# Nanobody variants against translation initiation factor IF-3

The target is translation initiation factor IF-3 from an unclassified Candidatus Omnitrophota organism.

Target sequence: MNERIRISQVRVIGADGAQLGVMVPADAIKLAREQGLDLVEVAPQTTPPVCRIMDFNKFRYDEQRREREAKKKHHVAKLKEVKFKPHIEEHDYRVKLEMLKRFLMRGDQAKVTMVYRGRELAHTELGRRILDRLIEDLKAMSRVERNPMLDGRFMTMVFGPDRDKIKQLERQLARARQQVERAAKPASAGETGSSAASLRPAS

Starting nanobody, numbered sequentially along the chain: QVQLVESGGGLVQPGRSLRLSCAASGYTVSDRSTAWYRQAPGKQRELVASINMIDWIYYADSVKGRFTISRDNGKNTVYLQMNSLKPEDTAVYYCNVGWTDYWGQGTQVTVSS

Here is the predicted structure of the unmutated complex.
């Protein structure tokens, strides 16, 4: 019964960062349990492997949060899809339009898929009207990167963000906010920092 | 104000051609969709053809291969070239700026021997 003895030693770092030395894994596990914590292998490729006594659930939570924040900071453009029906109601159209606007303002491409069912394929004009409306409604922030194409029961197109138009739209929004602020009360913050009262639109 | 003026209608014999024009003011034809509709007596108005700002074109099945829609941005005008006319094409033809209630007065097309 010696297969576990093949892993003879681990280097252990305590919860406070103190080096507790090299010991057999069973002793390291016991030490972590006495503190109500876990033994976690942090450098498994070293000889001996390095382990740390820590709260593993907190570590996973912090690691996941750190990864989410790194993704936000280094946004890579993605292709987002929104599906429409030819008979879409006005409220649902507006909800989906606002989703598309948010994707484009963030720098993502937006794939729009019109889904036809049954005899709707004989009357594609209703879906074409919706796509035409989208082209008009998204003109201020987008360009068409892939023209509409019918493939089976799906009519698809792709909008891309237009960086120059988006910059201009963001400047217009910033000026409008500044004008409302000045009309309500002259901004003392602008006088104190000579420039401090700038609006920071979300990207 | 949006204004649309259709012209080019008339009385022609079957097999002949007409070219309809939709002169637009109050909007730019390169910025919006423009569509041709027709309405025969006692029937509902039907979509015939449309062109949008990226030159995406639609034709009704009844006119495919015979009618051609086009846009002249310099003249702010949309055209409907109607070839091989049939008596079934007899209607008042209207242009429409897309998705709105703005219509022209229409132009009569009559195809009769």
């Amino acid at each position: 019964m010696n297969e576990r003895i093949r892993i003879s030693q681990v280097r252990v770092i305590g919860a406070d960062g103190a080096q507790l030395g090299v010991m057999v894994p069973a002793d390291a596990i016991k030490l972590a349990r006495e503190q109500g914590l876990d033994l976690v292998e942090v450098a498994p490729q070293t000889t001996p492997p390095v382990c740390r006594i820590m709260d593993f659930n907190k570590f996973r939570y912090d690691e996941q949060r750190r990864e989410r924040e790194a993704k936000k900071k280094h946004h890579v453009a993605k292709l987002k899809e929104v599906k429409f029906k030819p008979h879409i109601e006005e409220h649902d159209y507006r909800v989906k339009l606002e989703m598309l606007k948010r994707f484009l303002m963030r720098g993502d491409q937006a794939k729009v898929t019109m889904v036809y069912r049954g005899r709707e394929l004989a009357h594609t004009e209703l879906g074409r009207r919706i796509l035409d409306r989208l082209i008009e409604d998204l003109k201020a922030m987008s360009r068409v990167e892939r023209n509409p194409m019918l493939d089976g029961r799906f009519m698809t197109m792709v909008f891309g963000p237009d960086r120059d138009k988006i910059k201009q739209l963001e400047r217009q929004l910033a000026r409008a906010r500044q004008q409302v602020e000045r009309a309500a009360k002259p901004a003392s913050a602008g006088e104190t920092g000579s420039s401090a009262a700038s609006l920071r639109p979300a990207s | 104000q949006v204004q649309l003026v259709e012209s080019g209608g008339g009385l022609v014999q079957p097999g002949r051609s007409l070219r309809l024009s939709c002169a637009a003011s109050g909007y730019t034809v390169s910025d919006r969709s423009t569509a041709w509709y027709r309405q025969a007596p006692g029937k509902q108005r039907e979509l015939v053809a449309s062109i949008n700002m990226i030159d995406w074109i639609y034709y009704a099945d009844s006119v495919k291969g015979r009618f051609t829609i086009s846009r002249d941005n310099g003249k702010n005008t949309v055209y409907l070239q109607m070839n091989s006319l049939k008596p079934e094409d007899t209607a008042v033809y209207y242009c429409n700026v897309g998705w709105t209630d703005y219509w022209g007065q229409g132009t009569q097309v009559t195809v009769s021997s």

Nothing here was tested in the laboratory: all structures and all effects on binding are computed predictions.

## S33Y

Replacing S33 in the binder's CDR1 with tyrosine increases predicted affinity. The serine hydrogen-bonds to target D132, whereas the tyrosine rests against that residue, and the backbone hydrogen bond to target E136 persists. Nearby, binder D31 loses its salt bridge to target K139 and binder N52 loses some contact with D132. Binder R32 now lies against the like-charged K139, and binder I54 reaches target N147. The ring's larger surface against the target helix probably outweighs the lost polar contacts. This mutant becomes the baseline.

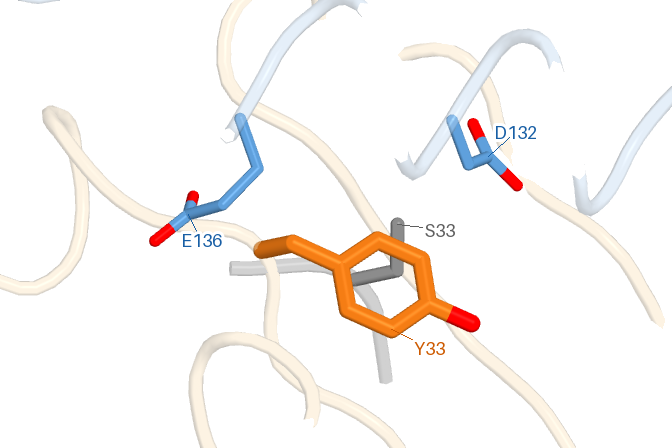
S33Y beside target D132 and E136, with the old side chain in gray, the new one in orange and target residues in blue. Each close-up shows one of several predicted models, with close polar atoms joined by dashes; the text counts only contacts that most of the models share.

## D31E

D31E, also in CDR1, is predicted to be harmless, ranking about level with the baseline. The aspartate only grazes target E136 and K139, and the longer glutamate only grazes K139. Extra reach yields no firm contact, so D31 stays.

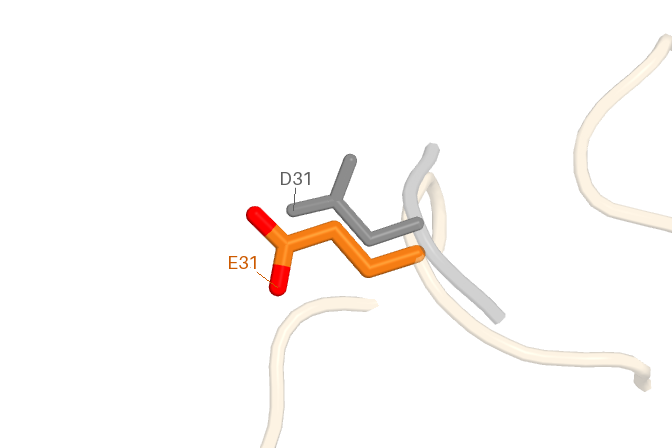
D31E, with no target residue near enough to be drawn.

## R32D

With R32D in CDR1, the design ranks far worse. The arginine lies against target E136 and K139 and forms a salt bridge with E136. The mutant cannot be placed reliably on the target, so its own contacts are unknown. A short acidic side chain might seem suited to K139, but it probably repels E136 while giving up the long arginine's contact surface. The baseline keeps R32.

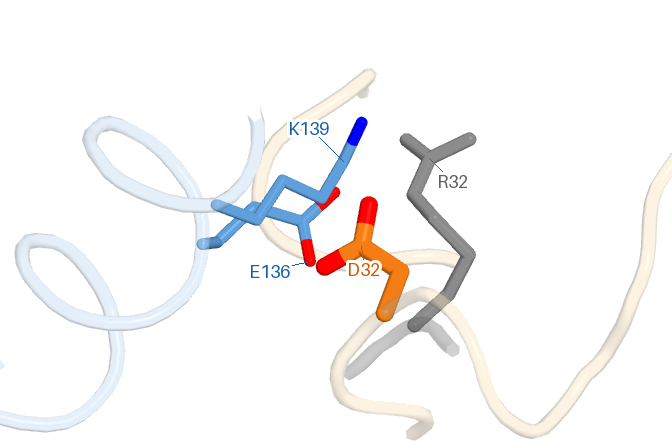
R32D laid onto the baseline's pose, near target E136 and K139.

## R32Y/M53S/I54V

The triple replacement R32Y/M53S/I54V is predicted to be very harmful. In the baseline's CDR2, M53 covers target I135 and K139, while I54 sits among target I135, V144, N147 and P148. Serine and valine shrink this nonpolar pair, and tyrosine removes the CDR1 charge facing target E136. No dependable binding mode emerges. Any of the three changes could be responsible, and none is kept.

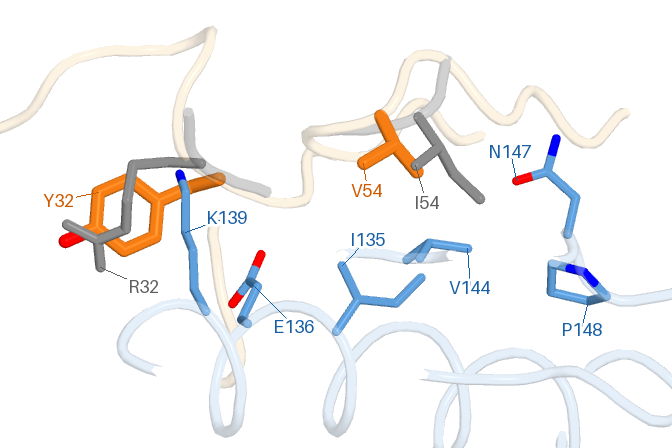
I54V and R32Y with target I135, E136, K139, V144, N147 and P148.

## W99Y

Predicted affinity decreases when W99 in CDR3 becomes tyrosine. The tryptophan spans target D132, R133 and E136. Tyrosine retains the first two contacts and adds a hydrogen bond to the backbone of target R129, but no longer touches E136. Broad coverage of the helix appears to be worth more than the new bond, and W99 is retained.

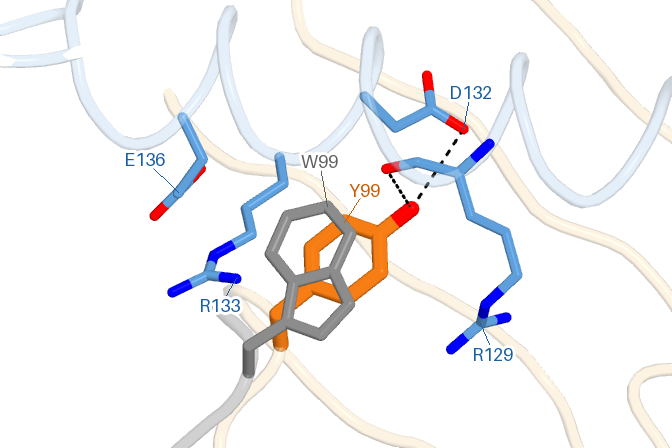
W99Y with target R129, D132, R133 and E136.

## N52H/W56M/Y58K

Combining three CDR2 replacements as N52H/W56M/Y58K gives a mutant that ranks far worse. In the baseline, binder N52 hydrogen-bonds to target D132, and binder Y58 leans on target E125. Binder W56 fits against target R128, L131, D132, P148 and M155, a partly hydrophobic surface that a slender methionine would probably cover less well. The mutant's position on the target is uncertain, and the three effects cannot be separated. The baseline is unchanged.

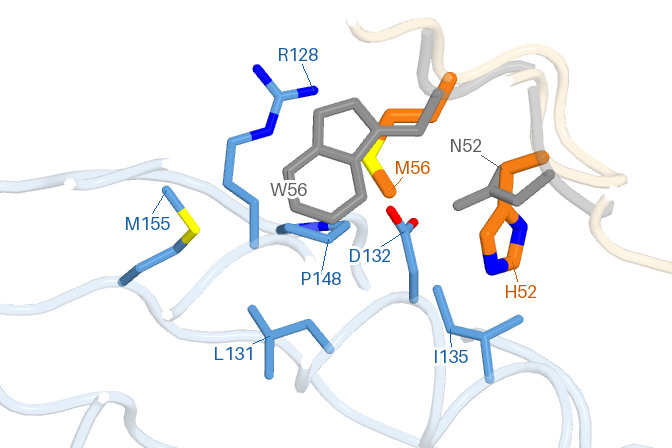
W56M and N52H laid onto the baseline's pose, with target R128, L131, D132, I135, P148 and M155.

## R32D/Y33R/W56M

For R32D/Y33R/W56M, predicted affinity decreases sharply. Together these replacements reverse the charge facing target E136, remove the ring over target D132 and take away the tryptophan beside target L131, P148 and M155. An arginine at binder position 33 could in principle pair with D132, but no trustworthy complex is obtained to show this. Because R32D is already predicted to be very harmful alone, the result says little about the other two. All three are dropped.

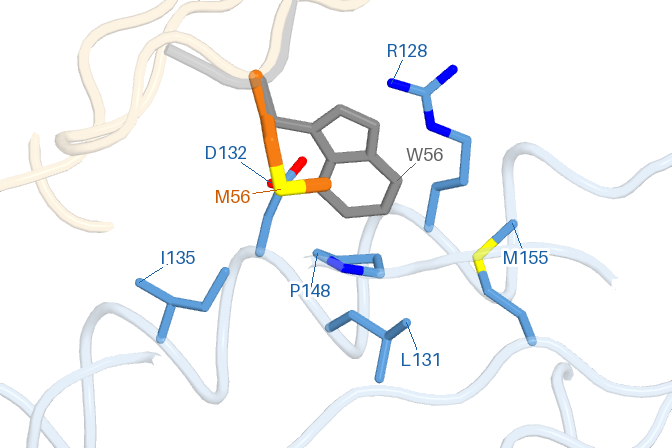
W56M laid onto the baseline's pose, among target R128, L131, D132, I135, P148 and M155.

## N52S

On its own, N52S in CDR2 is predicted to be very harmful. The asparagine hydrogen-bonds to target D132, and with serine the binder has no well-defined placement. Serine can also donate a hydrogen bond, but it is shorter, which suggests that the amide's reach and geometry matter here. N52 remains in the baseline.

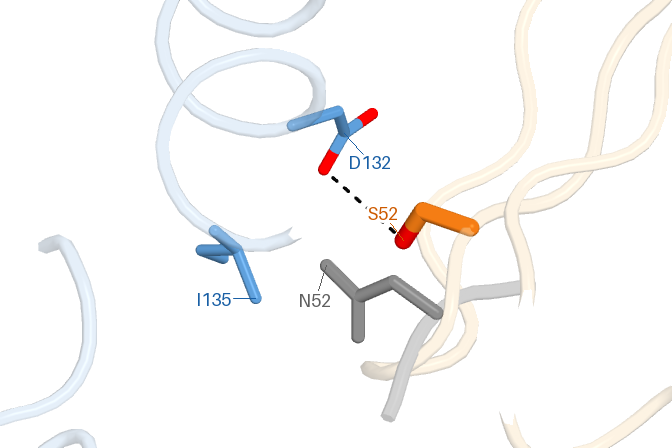
N52S near target D132 and I135.

## D31S/R32Y/I54T

The D31S/R32Y/I54T mutant ranks far below the baseline. Binder D31 has little contact to lose, but binder R32 supplies the salt bridge to target E136, and threonine at position 54 brings a hydroxyl toward nonpolar target I135, V144 and P148. The latter two changes are the likelier causes, although the lack of a credible complex leaves this open. The set is discarded.

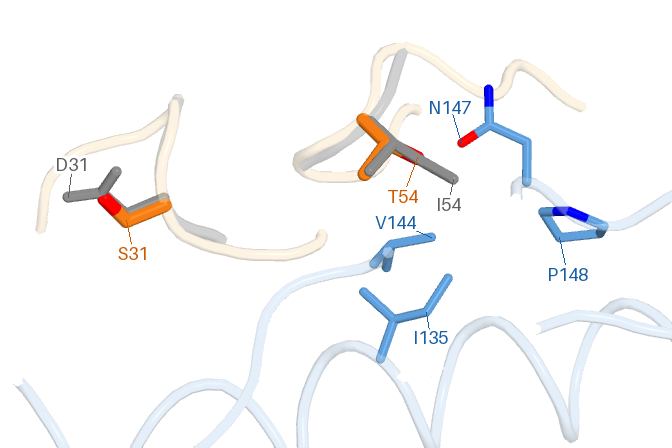
I54T and D31S laid onto the baseline's pose, with target I135, V144, N147 and P148.

## R32V/I57V/Y58H

R32V/I57V/Y58H brings a large decrease in predicted affinity, and the mutant has no reliable binding mode. Valine at binder position 32 cannot pair with target E136, and histidine at 58 offers target E125 a smaller ring. Binder I57 hydrogen-bonds to target R128 through its backbone, which valine could in principle do too. No single replacement can be blamed, and the baseline stands.

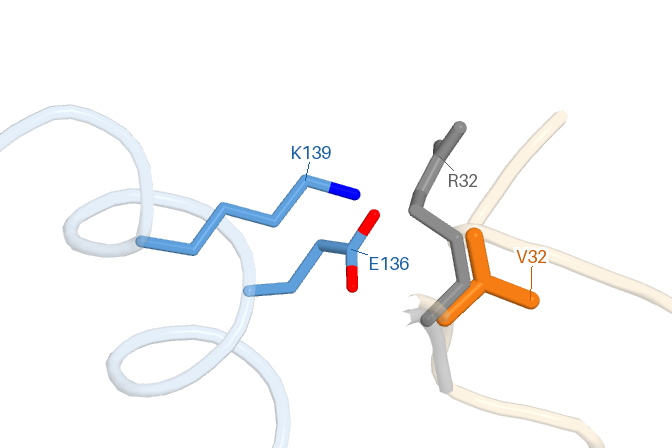
R32V beside target E136 and K139.

## D31N

Predicted affinity is essentially unchanged by D31N. Like the aspartate, the asparagine only brushes target E136 and K139, while binder I54 loses its contact with target P148. In this baseline, the charge at CDR1 position 31 seems to matter little. The replacement is not adopted.

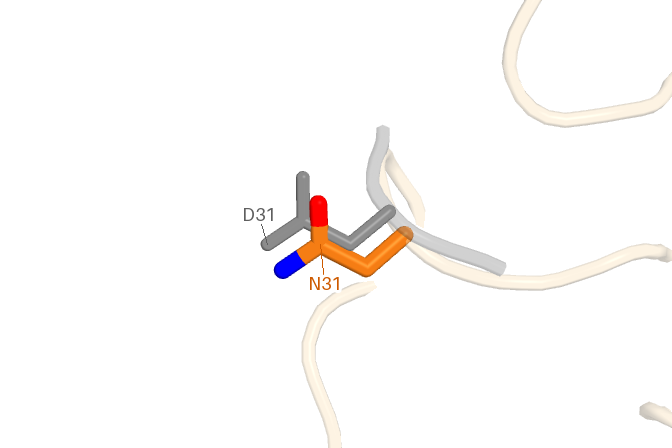
D31N, with no target residue within drawing range.

## G98S

G98S in CDR3 is predicted to be helpful. Glycine hardly meets target E136, whereas serine hydrogen-bonds to it, and binder D31 gains a backbone hydrogen bond to target K139. Binder R32 keeps its salt bridge but no longer lies closely against E136 or K139, and binder I54 loses contact with target N147. A small hydroxyl suits the neighboring carboxylate and plausibly explains the gain. The baseline now carries S33Y/G98S.

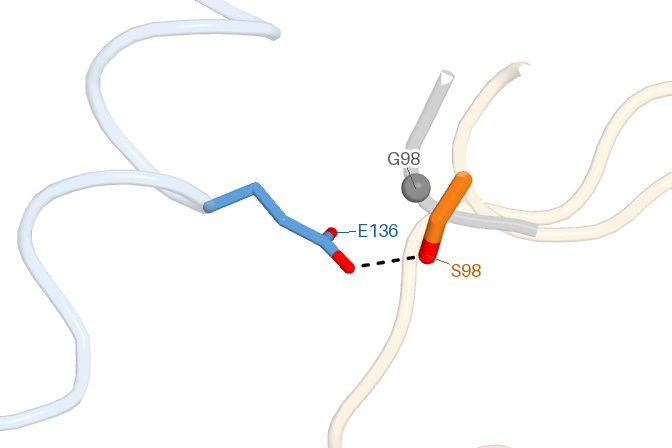
G98S next to target E136.

## R32K/M53W/T100I

With R32K/M53W/T100I, the design ranks better. In CDR2, the tryptophan keeps the methionine's contacts with target I135 and K139 and adds a hydrogen bond to the I135 backbone. In CDR1, the lysine makes only marginal contact with target E136, so both the arginine's salt bridge and its like-charge approach to K139 disappear. CDR3 position 100 has no consistent target contact before or after.

Binder D31 also exchanges its backbone hydrogen bond to K139 for a salt bridge and closer contact, and binder W56 extends to I135. The larger ring at 53 and the relief of repulsion near K139 are both plausible contributors, but neither is isolated. The result does suggest that the salt bridge from position 32 is dispensable in this setting. All three replacements join the baseline.

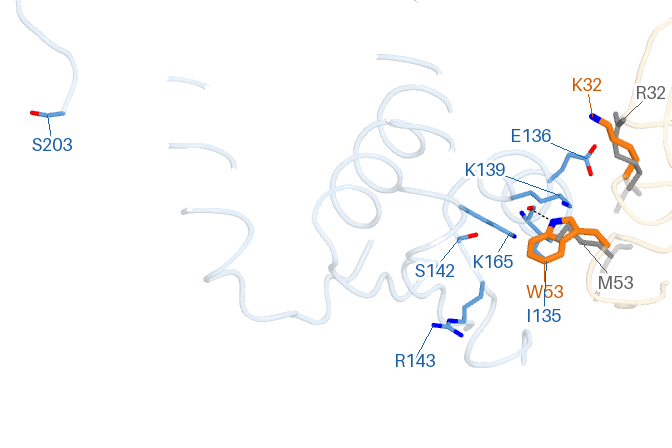
M53W and R32K with target residues including I135, E136, K139, S142 and R143.

## Y58R

The CDR2 replacement Y58R is predicted to be very harmful. The tyrosine lies against target E125 and R128, while the arginine mutant cannot be positioned with confidence. Arginine might pair with E125, but it would also put a positive charge beside R128 and remove the aromatic face. Both earlier mutants lacking this tyrosine also rank far worse, although they carry other changes. Y58 is kept.

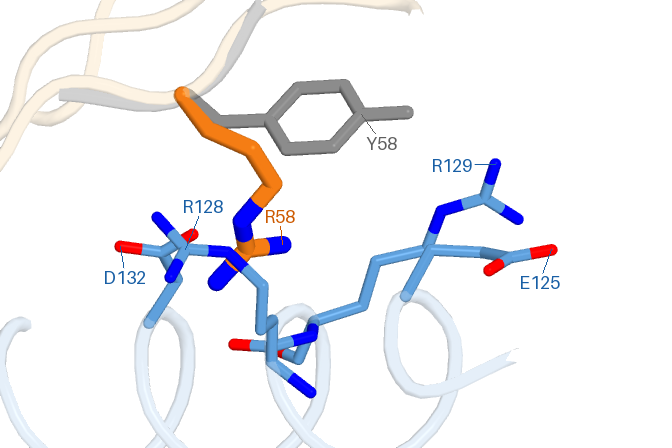
Y58R laid onto the baseline's pose, with target E125, R128, R129 and D132.

## I54L

Exchanging I54 in CDR2 for its isomer leucine greatly decreases predicted affinity. Isoleucine touches target I135 and V144, but leucine touches only I135. Binder W56 also loses target M155, and binder I57 loses its backbone hydrogen bond to target R128. Binder D31 trades close contact with target K139 for a backbone hydrogen bond, and framework L47 gains contact with target R129. The altered branching appears to unsettle the fit of the wider loop, so I54 stays.

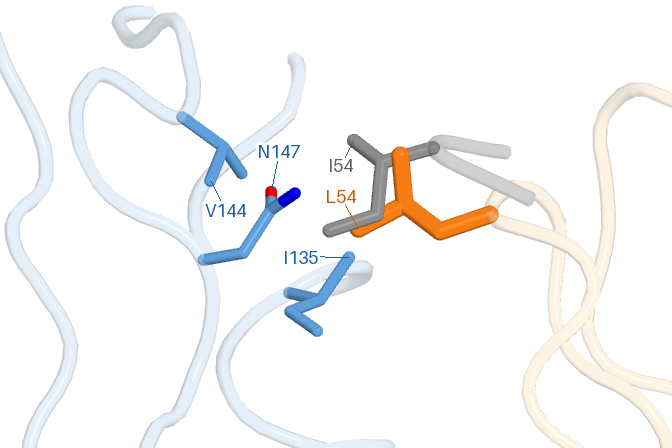
I54L with target I135, V144 and N147.

## The resulting design

The best design overall carries R32K/S33Y/M53W/G98S/T100I. It ranks far better than the starting nanobody, and its interface is predicted with confidence.

Final sequence: QVQLVESGGGLVQPGRSLRLSCAASGYTVSDKYTAWYRQAPGKQRELVASINWIDWIYYADSVKGRFTISRDNGKNTVYLQMNSLKPEDTAVYYCNVSWIDYWGQGTQVTVSS

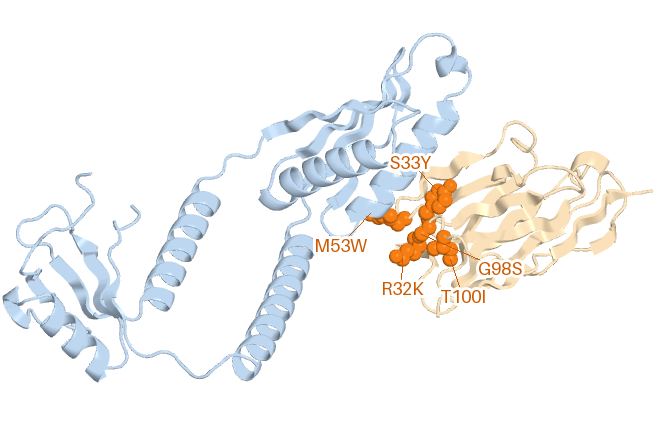
The whole final complex, with the target in pale blue, the binder in pale orange and side chains that differ from the start as orange spheres.

## What the predictions favor against IF-3

The modelled interface follows the target helix from E125 to K139 and extends onto V144, P148 and M155. CDR2 carries much of it. The predictions favor isoleucine at binder position 54, against target I135 and V144, and tyrosine at 58, against target E125 and R128. Binder W56 has the widest contacts, though it is never replaced alone, and I57 contributes through its backbone. Tryptophan fits position 53, with support only from a combined mutant.

The acidic middle of the helix favors broad rings alongside well-placed neutral hydrogen-bond donors. Binder Y33 and N52 meet target D132, binder S98 bonds to target E136, and binder W99 spans both. Position 32 accepts arginine or, in combination, lysine. Position 31 tolerates glutamate or asparagine in an earlier baseline, although its aspartate pairs with target K139 in the final design.

The predictions argue against an acid at binder position 32, serine at 52, arginine at 58 and a smaller ring at 99. They also discourage even the conservative change to leucine at 54, where shape seems to count as much as hydrophobicity.